# Fitting a minibinder to a bacterial acyltransferase

The site on this bacterial acyltransferase is a largely helical patch of aromatic and aliphatic side chains, mixed with threonines, a lysine and an asparagine. A binder has to shield the greasy groups from water while accommodating the polar ones. Here an 85-residue minibinder faces the patch with two helices and nearby loops.

Target sequence: MTLLNVFQNFSGTFAIGIRYILLKTLLKSCGDNISVHKNVVLLGLDNLEIGDNVSIHPFCYIDGTGGLVIGKDVSIAHSSTILTTEHLYSDLNIPIKDQGIKNIPTVLKDDIWIACGVRILAGSHLSNGTIIAAGAVVKGYIKPNSIYGGIPAKFLKDR

Starting binder sequence: SPLGFSPELHAELMKVARQTIEKEVNEVFNDGAYSGMSKDDKVAYLREEFNVFLSILQALGVFDDEDVKELKEFFDKKVEEALAQ

Co-folded model of the target and the binder:
């Protein structure tokens, strides 16, 4: 259990301040004006880069283990998940749980809104100005200045 | 810094701490969520929350005694400014 996890459930301005101070010392790269709300799980902090003016709302699961870049001006609404690893599974002679983990970097660029309950799968690339509608499951490339939604997430419209 | 942070990182952490103090003092005195509290109750509430904040960061080795003294002075100044308004 990291010291960051000790303060995971606390709300309020001072709790956000403590988490941010700790993030400044733990992240691979930590921008200004970052708000990590209560009940957020952050993993792989030494491979996690977060830009300026980012908010991560309650109950998000943010896994930087395989490499995660989050740009500036990003808002991640509650209960959303960002992954950067997958199980290996192609060897039929080995149980999936025993085949190991593949690191697959995920990238969120700038000016992004991730609505609530979104799952961003490992290896995804969200371009500048994108919006992901609530409940979507994202895998792959999301083009700039666009809105995607659904399972699997598909282009809905331009902004 | 007890953790051996560079002067640049230490300065940044102090800046964040001061910003956090200023934001919370302003919220407690100016946000309608606290409008039912007397000024004395607001100060007591802020001081309790601030003391926990400092204690945690000092125990973790982020701030030493000199840092804590500076932040206490900053907190006191911000509370006095808020009370004067």
């Amino acid at each position: 259990m990291t010291l960051l996890n000790v303060f995971q459930n606390f709300s309020g301005t001072f709790a956000i301040g403590i988490r941010y101070i700790l993030l400044k010392t733990l992240l691979k790269s930590c921008g200004d004006n970052i708000s990590v709300h209560k009940n957020v799980v952050l993993l792989g902090l030494d491979n996690l880069e977060i830009g300026d003016n980012v908010s991560i709302h309650p109950f998000c699961y943010i896994d930087g283990t395989g490499g995660l870049v989050i740009g500036k001006d990003v808002s991640i609404a509650h209960s959303s998940t960002i992954l950067t690893t997958e199980h290996l599974y192609s060897d039929l002679n080995i149980p999936i749980k025993d085949q190991g983990i593949k690191n697959i970097p995920t990238v969120l660029k700038d000016d992004i809104w991730i609505a609530c309950g979104v799952r961003i799968l490992a290896g995804s690339h969200l371009s500048n100005g994108t919006i992901i509608a609530a409940g979507a499951v994202v895998k792959g490339y999301i083009k700039p200045n666009s809105i995607y939604g659904g399972i699997p997430a598909k282009f809905l419209k331009d902004r | 810094s007890p953790l051996g942070f560079s002067p640049e990182l230490h300065a940044e952490l102090m800046k964040v701490a001061r910003q956090t103090i200023e934001k919370e003092v302003n919220e407690v005195f100016n946000d309608g969520a606290y409008s039912g509290m007397s000024k004395d109750d607001k100060v007591a509430y802020l001081r309790e929350e601030f003391n926990v904040f400092l204690s945690i960061l000092q125990a973790l080795g982020v701030f030493d005694d000199e840092d804590v003294k500076e932040l206490k002075e900053f907190f006191d100044k911000k509370v006095e400014e808020a009370l004067a308004q």

All structures and binding effects described here are predicted by computation, not measured. Each trial makes substitutions in the incumbent, the best design so far, and is judged against it.

## Trial 1

Q: What happens when the binder takes I21L in helix 1 and F50V in helix 2?

A: Predicted binding is about the same, so the starting design remains the incumbent. The binder's Ile21 only grazes target Phe14, whereas Leu21 rests against it. Binder position 50 meets the same ring as either phenylalanine or valine. The substitutions could each be neutral, or they could offset one another.

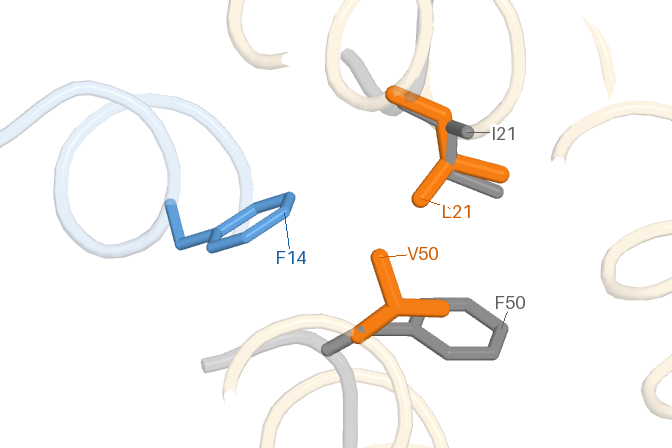
I21L and F50V beside target Phe14, with old side chains in gray, new ones in orange and the target in blue. In every panel, a dashed line is a polar contact in that particular model; the description keeps to bonds found in a majority of the models.

## Trial 2

Q: V16I adds one carbon to a helix 1 side chain. What follows?

A: The variant is a far better predicted binder and becomes the incumbent. The binder's Val16 lies against target Tyr20 and Ile21. Isoleucine keeps those contacts and also reaches target Lys24. Lysine has a hydrocarbon stem beneath its charged tip, so the extra carbon probably extends the buried nonpolar surface.

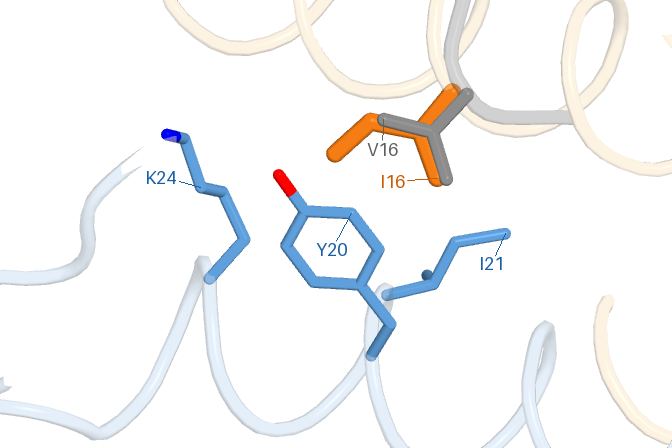
V16I with target Tyr20, Ile21 and Lys24.

## Trial 3

Q: How does E24G, in helix 1, affect the design?

A: It gives a better predicted binder and is carried forward. The binder's Glu24 presses against target Thr13 and Phe14, which glycine hardly contacts, and binder Leu46 now meets that phenylalanine. Glycine usually costs helix stability, but removing a charged group from beside an aromatic ring may more than compensate, perhaps by letting the surfaces settle together.

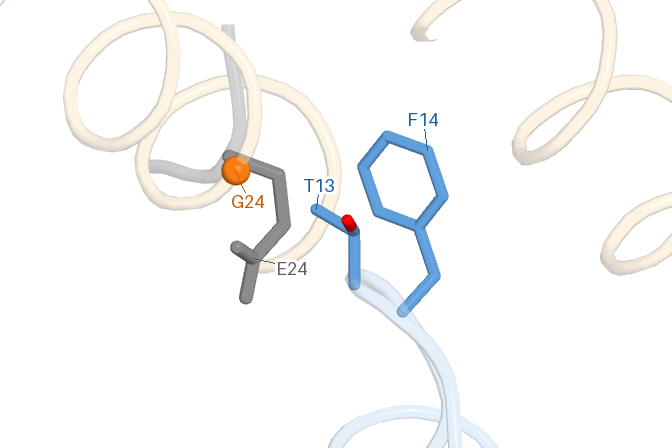
E24G with target Thr13 and Phe14.

## Trial 4

Q: What does E12W do in helix 1?

A: It makes a far poorer predicted binder, and the incumbent stands. The binder's Glu12 lies along target Lys24 and forms a salt bridge with it. Tryptophan contacts target Tyr20 and Lys24 but cannot pair with the charge.

Binder Thr20 and Glu27 gain contacts with target Thr13, yet binder Phe5 and Leu13 lose target Thr25, and Leu13 also leaves the lysine. The bulky ring probably displaces its neighbours in addition to removing the salt bridge.

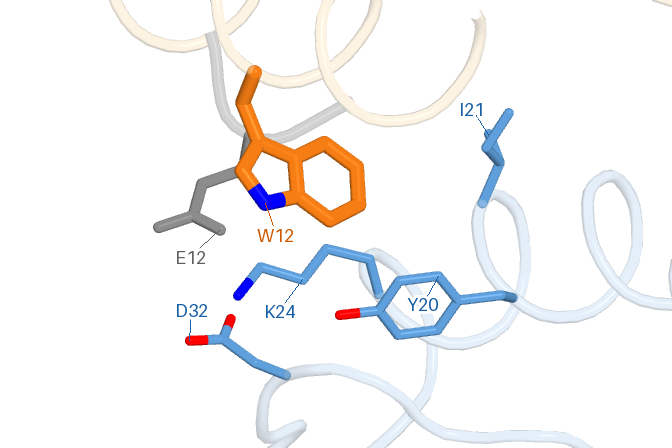
E12W with target Tyr20, Ile21, Lys24 and Asp32.

## Trial 5

Q: What comes of pairing F50V in helix 2 with F63A in a loop?

A: A better predicted binder results, and both substitutions join the incumbent. In this background the binder's Phe50 only brushes target Phe14, while Val50 sits against it. Ala63 gives up the binder's phenylalanine contact with target Ile21, but binder Val62 takes up that surface and binder Leu60 reaches target Leu22.

Hydrogen bonding to target Thr13 shifts from binder Tyr45 and Glu49 to Glu27, and binder Glu12 is no longer near the like charge of target Asp32. The smaller side chains may let the interface reseat, though neither substitution can be credited alone.

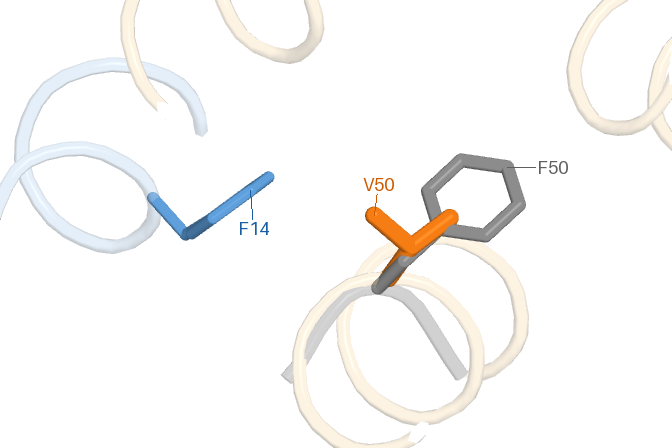
F50V beside target Phe14.

## Trial 6

Q: G24N places a small polar side chain in helix 1. How does it fare?

A: This is a far poorer predicted binder, so glycine stays. The binder's Asn24 makes fuller contact with target Thr13 and Phe14 than glycine does, but forms no hydrogen bond with them. Its amide may crowd the site and shed water without gaining a partner.

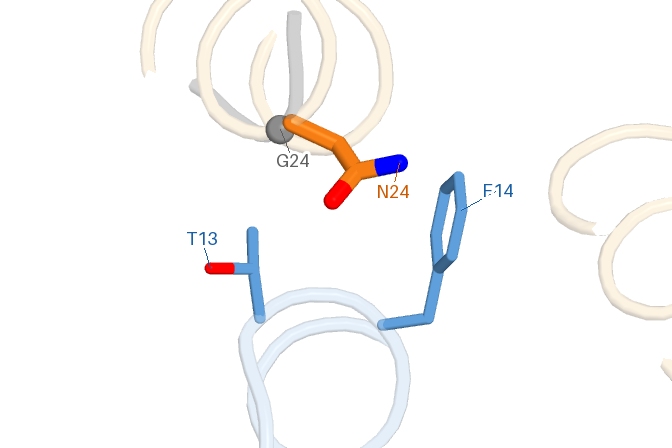
G24N with target Thr13 and Phe14.

## Trial 7

Q: What about G24L, a nonpolar substitution at the same position?

A: Leucine also yields a far poorer predicted binder and is dropped. It lies against target Thr13 and Phe14, but elsewhere binder Glu12 loses its packing with target Lys24, binder Lys23 its hydrogen bond to target Asn33, and binder Leu60 its contact with target Leu22. Since polar and greasy side chains both do badly here, limited room is a likelier explanation than polarity.

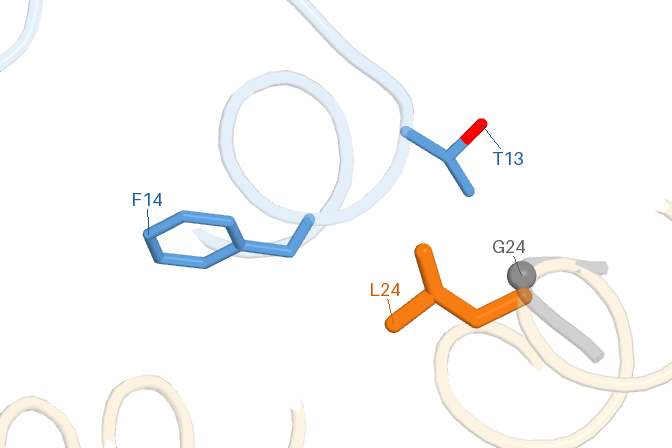
G24L with target Thr13 and Phe14.

## Trial 8

Q: K23L removes a positive charge from helix 1. What is the effect?

A: The variant is neither a better nor a poorer predicted binder, and the incumbent keeps Lys23. Its hydrogen bond to target Asn33 gives way to a glancing leucine contact with target Thr13. That bond seems to contribute little, as is common where water competes for polar groups.

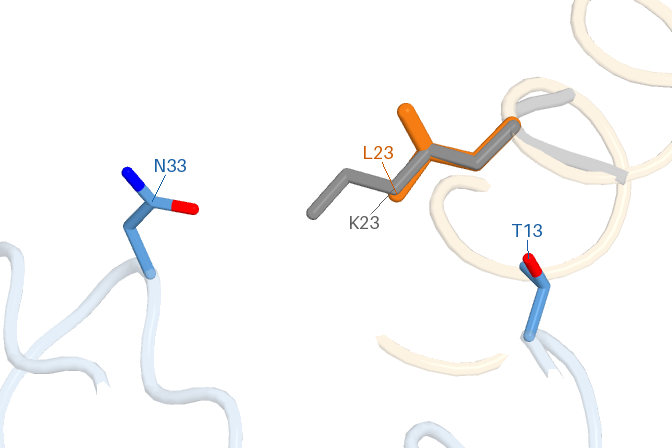
K23L with target Thr13 and Asn33.

## Trial 9

Q: How does the present incumbent respond to I16V?

A: It becomes a poorer predicted binder, so Ile16 is retained. Valine still meets target Tyr20 and Ile21 but falls short of target Lys24. Binder Glu12 also stops packing against that lysine, and binder Lys23 loses its bond to target Asn33. Together with trial 2, this suggests that isoleucine's reach matters in both backgrounds.

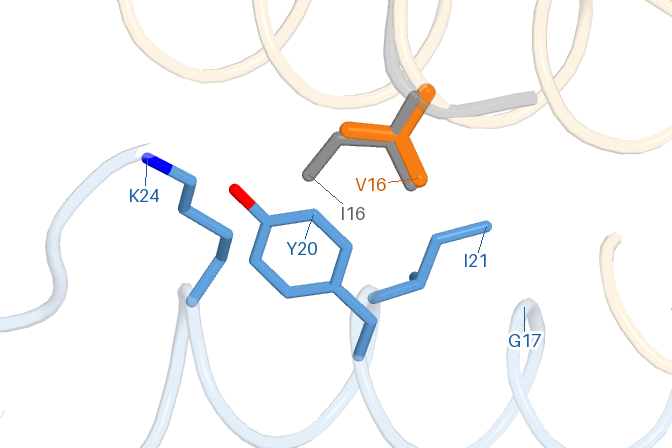
I16V with target Gly17, Tyr20, Ile21 and Lys24.

## Trial 10

Q: What does F5N change in the loop before helix 1?

A: Predicted binding is essentially unchanged, and the substitution is not adopted. The binder's Phe5 leans on target Thr25, while asparagine finds no lasting partner on the target. This peripheral contact appears dispensable.

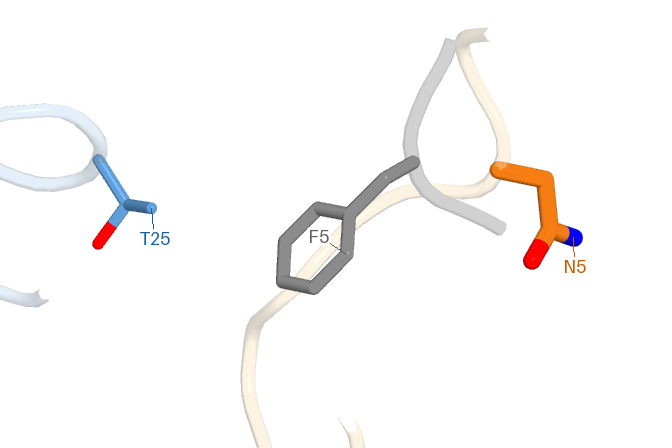
F5N beside target Thr25.

## Trial 11

Q: What happens with L13Y in helix 1 and F53L in helix 2?

A: The pair produces a far poorer predicted binder, and neither is kept. The binder's Leu13 spans target Ile21, Lys24 and Thr25, but tyrosine misses the threonine. Binder Phe53 covers target Phe14 and Ile18, whereas leucine only skims these and target Ile21.

Binder Val52 and Ile56 pick up target Phe7 and Leu22 respectively, while binder Phe5, Lys23 and Val62 lose contacts. The hydrophobic centre probably fits less well, but either substitution, or both, could be responsible.

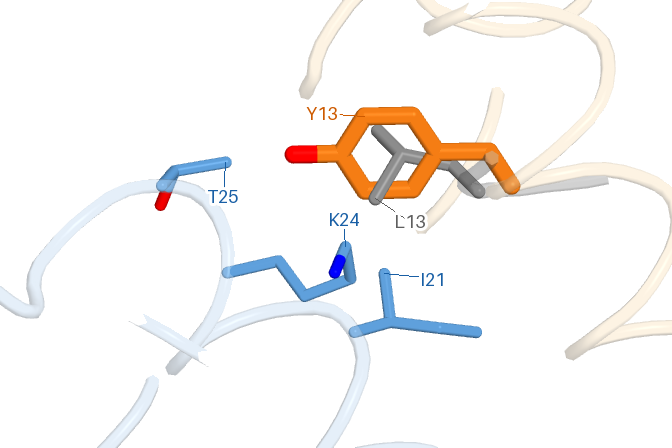
L13Y with target Ile21, Lys24 and Thr25.

## Trial 12

Q: L57F puts an aromatic ring in helix 2. What is the result?

A: The design is a far poorer predicted binder, leaving the incumbent in place. The binder's Leu57 contacts both Ile18 and Ile21 of the target, and phenylalanine retains only the latter. Binder Phe53 gains contact with target Ile21 as binder Val62 loses it. A flat ring seems to fit these isoleucines less well than branched leucine, although both side chains are hydrophobic.

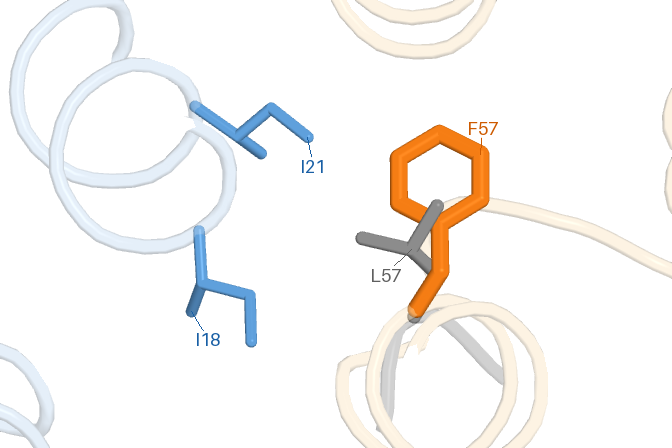
L57F with target Ile18 and Ile21.

## Trial 13

Q: How do F5Y in the loop and V50Y in helix 2 fare together?

A: They give a poorer predicted binder and are set aside. The binder's Phe5 and Val50 sit against target Thr25 and Phe14 respectively, and each tyrosine makes only faint contact there. Binder Leu57 and Val62 also lose target Ile21. Since position 5 tolerates asparagine, bulk at position 50 is a plausible cause, though this trial does not isolate it.

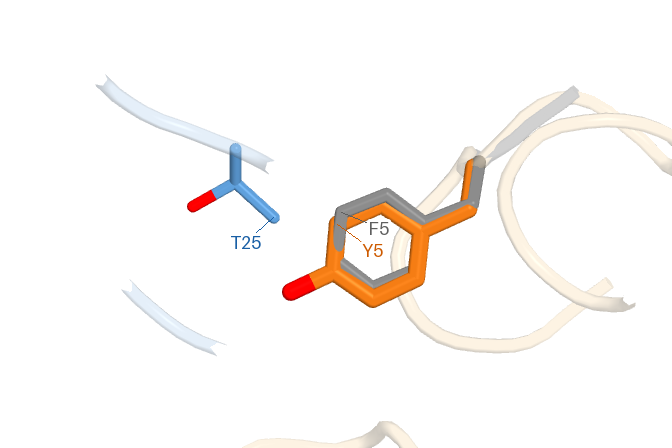
F5Y beside target Thr25.

## Trial 14

Q: What follows from H10Y and G24E, both in helix 1?

A: The outcome is a poorer predicted binder, so the incumbent holds. Binder position 10 makes no consistent contact with the target as either residue. Binder Glu24 rests against target Thr13 and Phe14 and hydrogen-bonds to the threonine, which binder Thr20 and Lys23 now also contact. However, Lys23 loses its bond to target Asn33, and binder Glu12 approaches the negative charge of target Asp32. Trial 3 points to the glutamate as the cause, but H10Y may contribute.

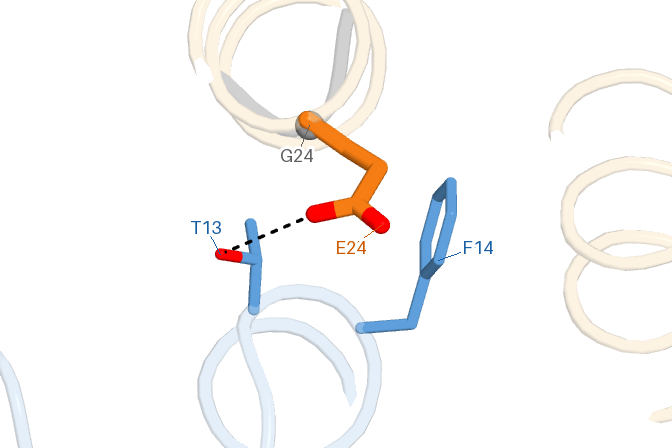
G24E with target Thr13 and Phe14.

## Trial 15

Q: G24T introduces a short, branched side chain. How does it compare?

A: Threonine makes a poorer predicted binder than glycine and is not kept. Like the other side chains tried at binder position 24, it adds contact with target Thr13 and Phe14 without benefit. Crowding is a reasonable inference for all of them, although the penalties do not simply follow size, and the contacts do not explain why asparagine fares worse than threonine.

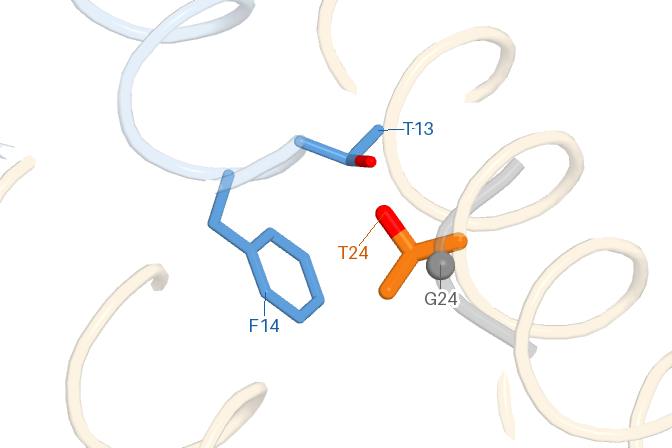
G24T with target Thr13 and Phe14.

## What the predictions favor

The best design overall is the incumbent from trial 5, carrying V16I, E24G, F50V and F63A. It is a far better predicted binder than the start, and its interface is modelled with confidence.

Final binder sequence: SPLGFSPELHAELMKIARQTIEKGVNEVFNDGAYSGMSKDDKVAYLREEVNVFLSILQALGVADDEDVKELKEFFDKKVEEALAQ

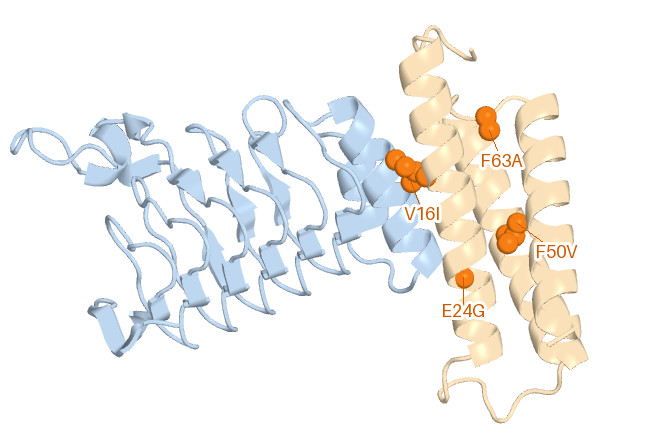
The final complex, with the target in pale blue, the binder in pale orange and side chains that differ from the start as orange spheres.

The predictions favor a closely fitted hydrophobic face over target Phe14, Ile18, Tyr20 and Ile21. On the binder's first helix, that means leucine at 13 and an isoleucine at 16 that reaches target Lys24. On its second, it means branched leucine at 57 alongside aromatic Phe53, with Ile56 and Leu60 extending the face to target Phe7. Small side chains at binder positions 50 and 63 are favored as a pair, and the evidence for Leu13 and Phe53 is likewise joint.

Binder position 12 does better with glutamate, paired to target Lys24, than with tryptophan. Binder position 24, opposite target Thr13 and Phe14, does best as glycine among the residues tried. The binder's Phe5 and Lys23 appear replaceable. The changes to avoid are adding a side chain at 24 and putting large rings at 12 or 57, and possibly at 13 or 50.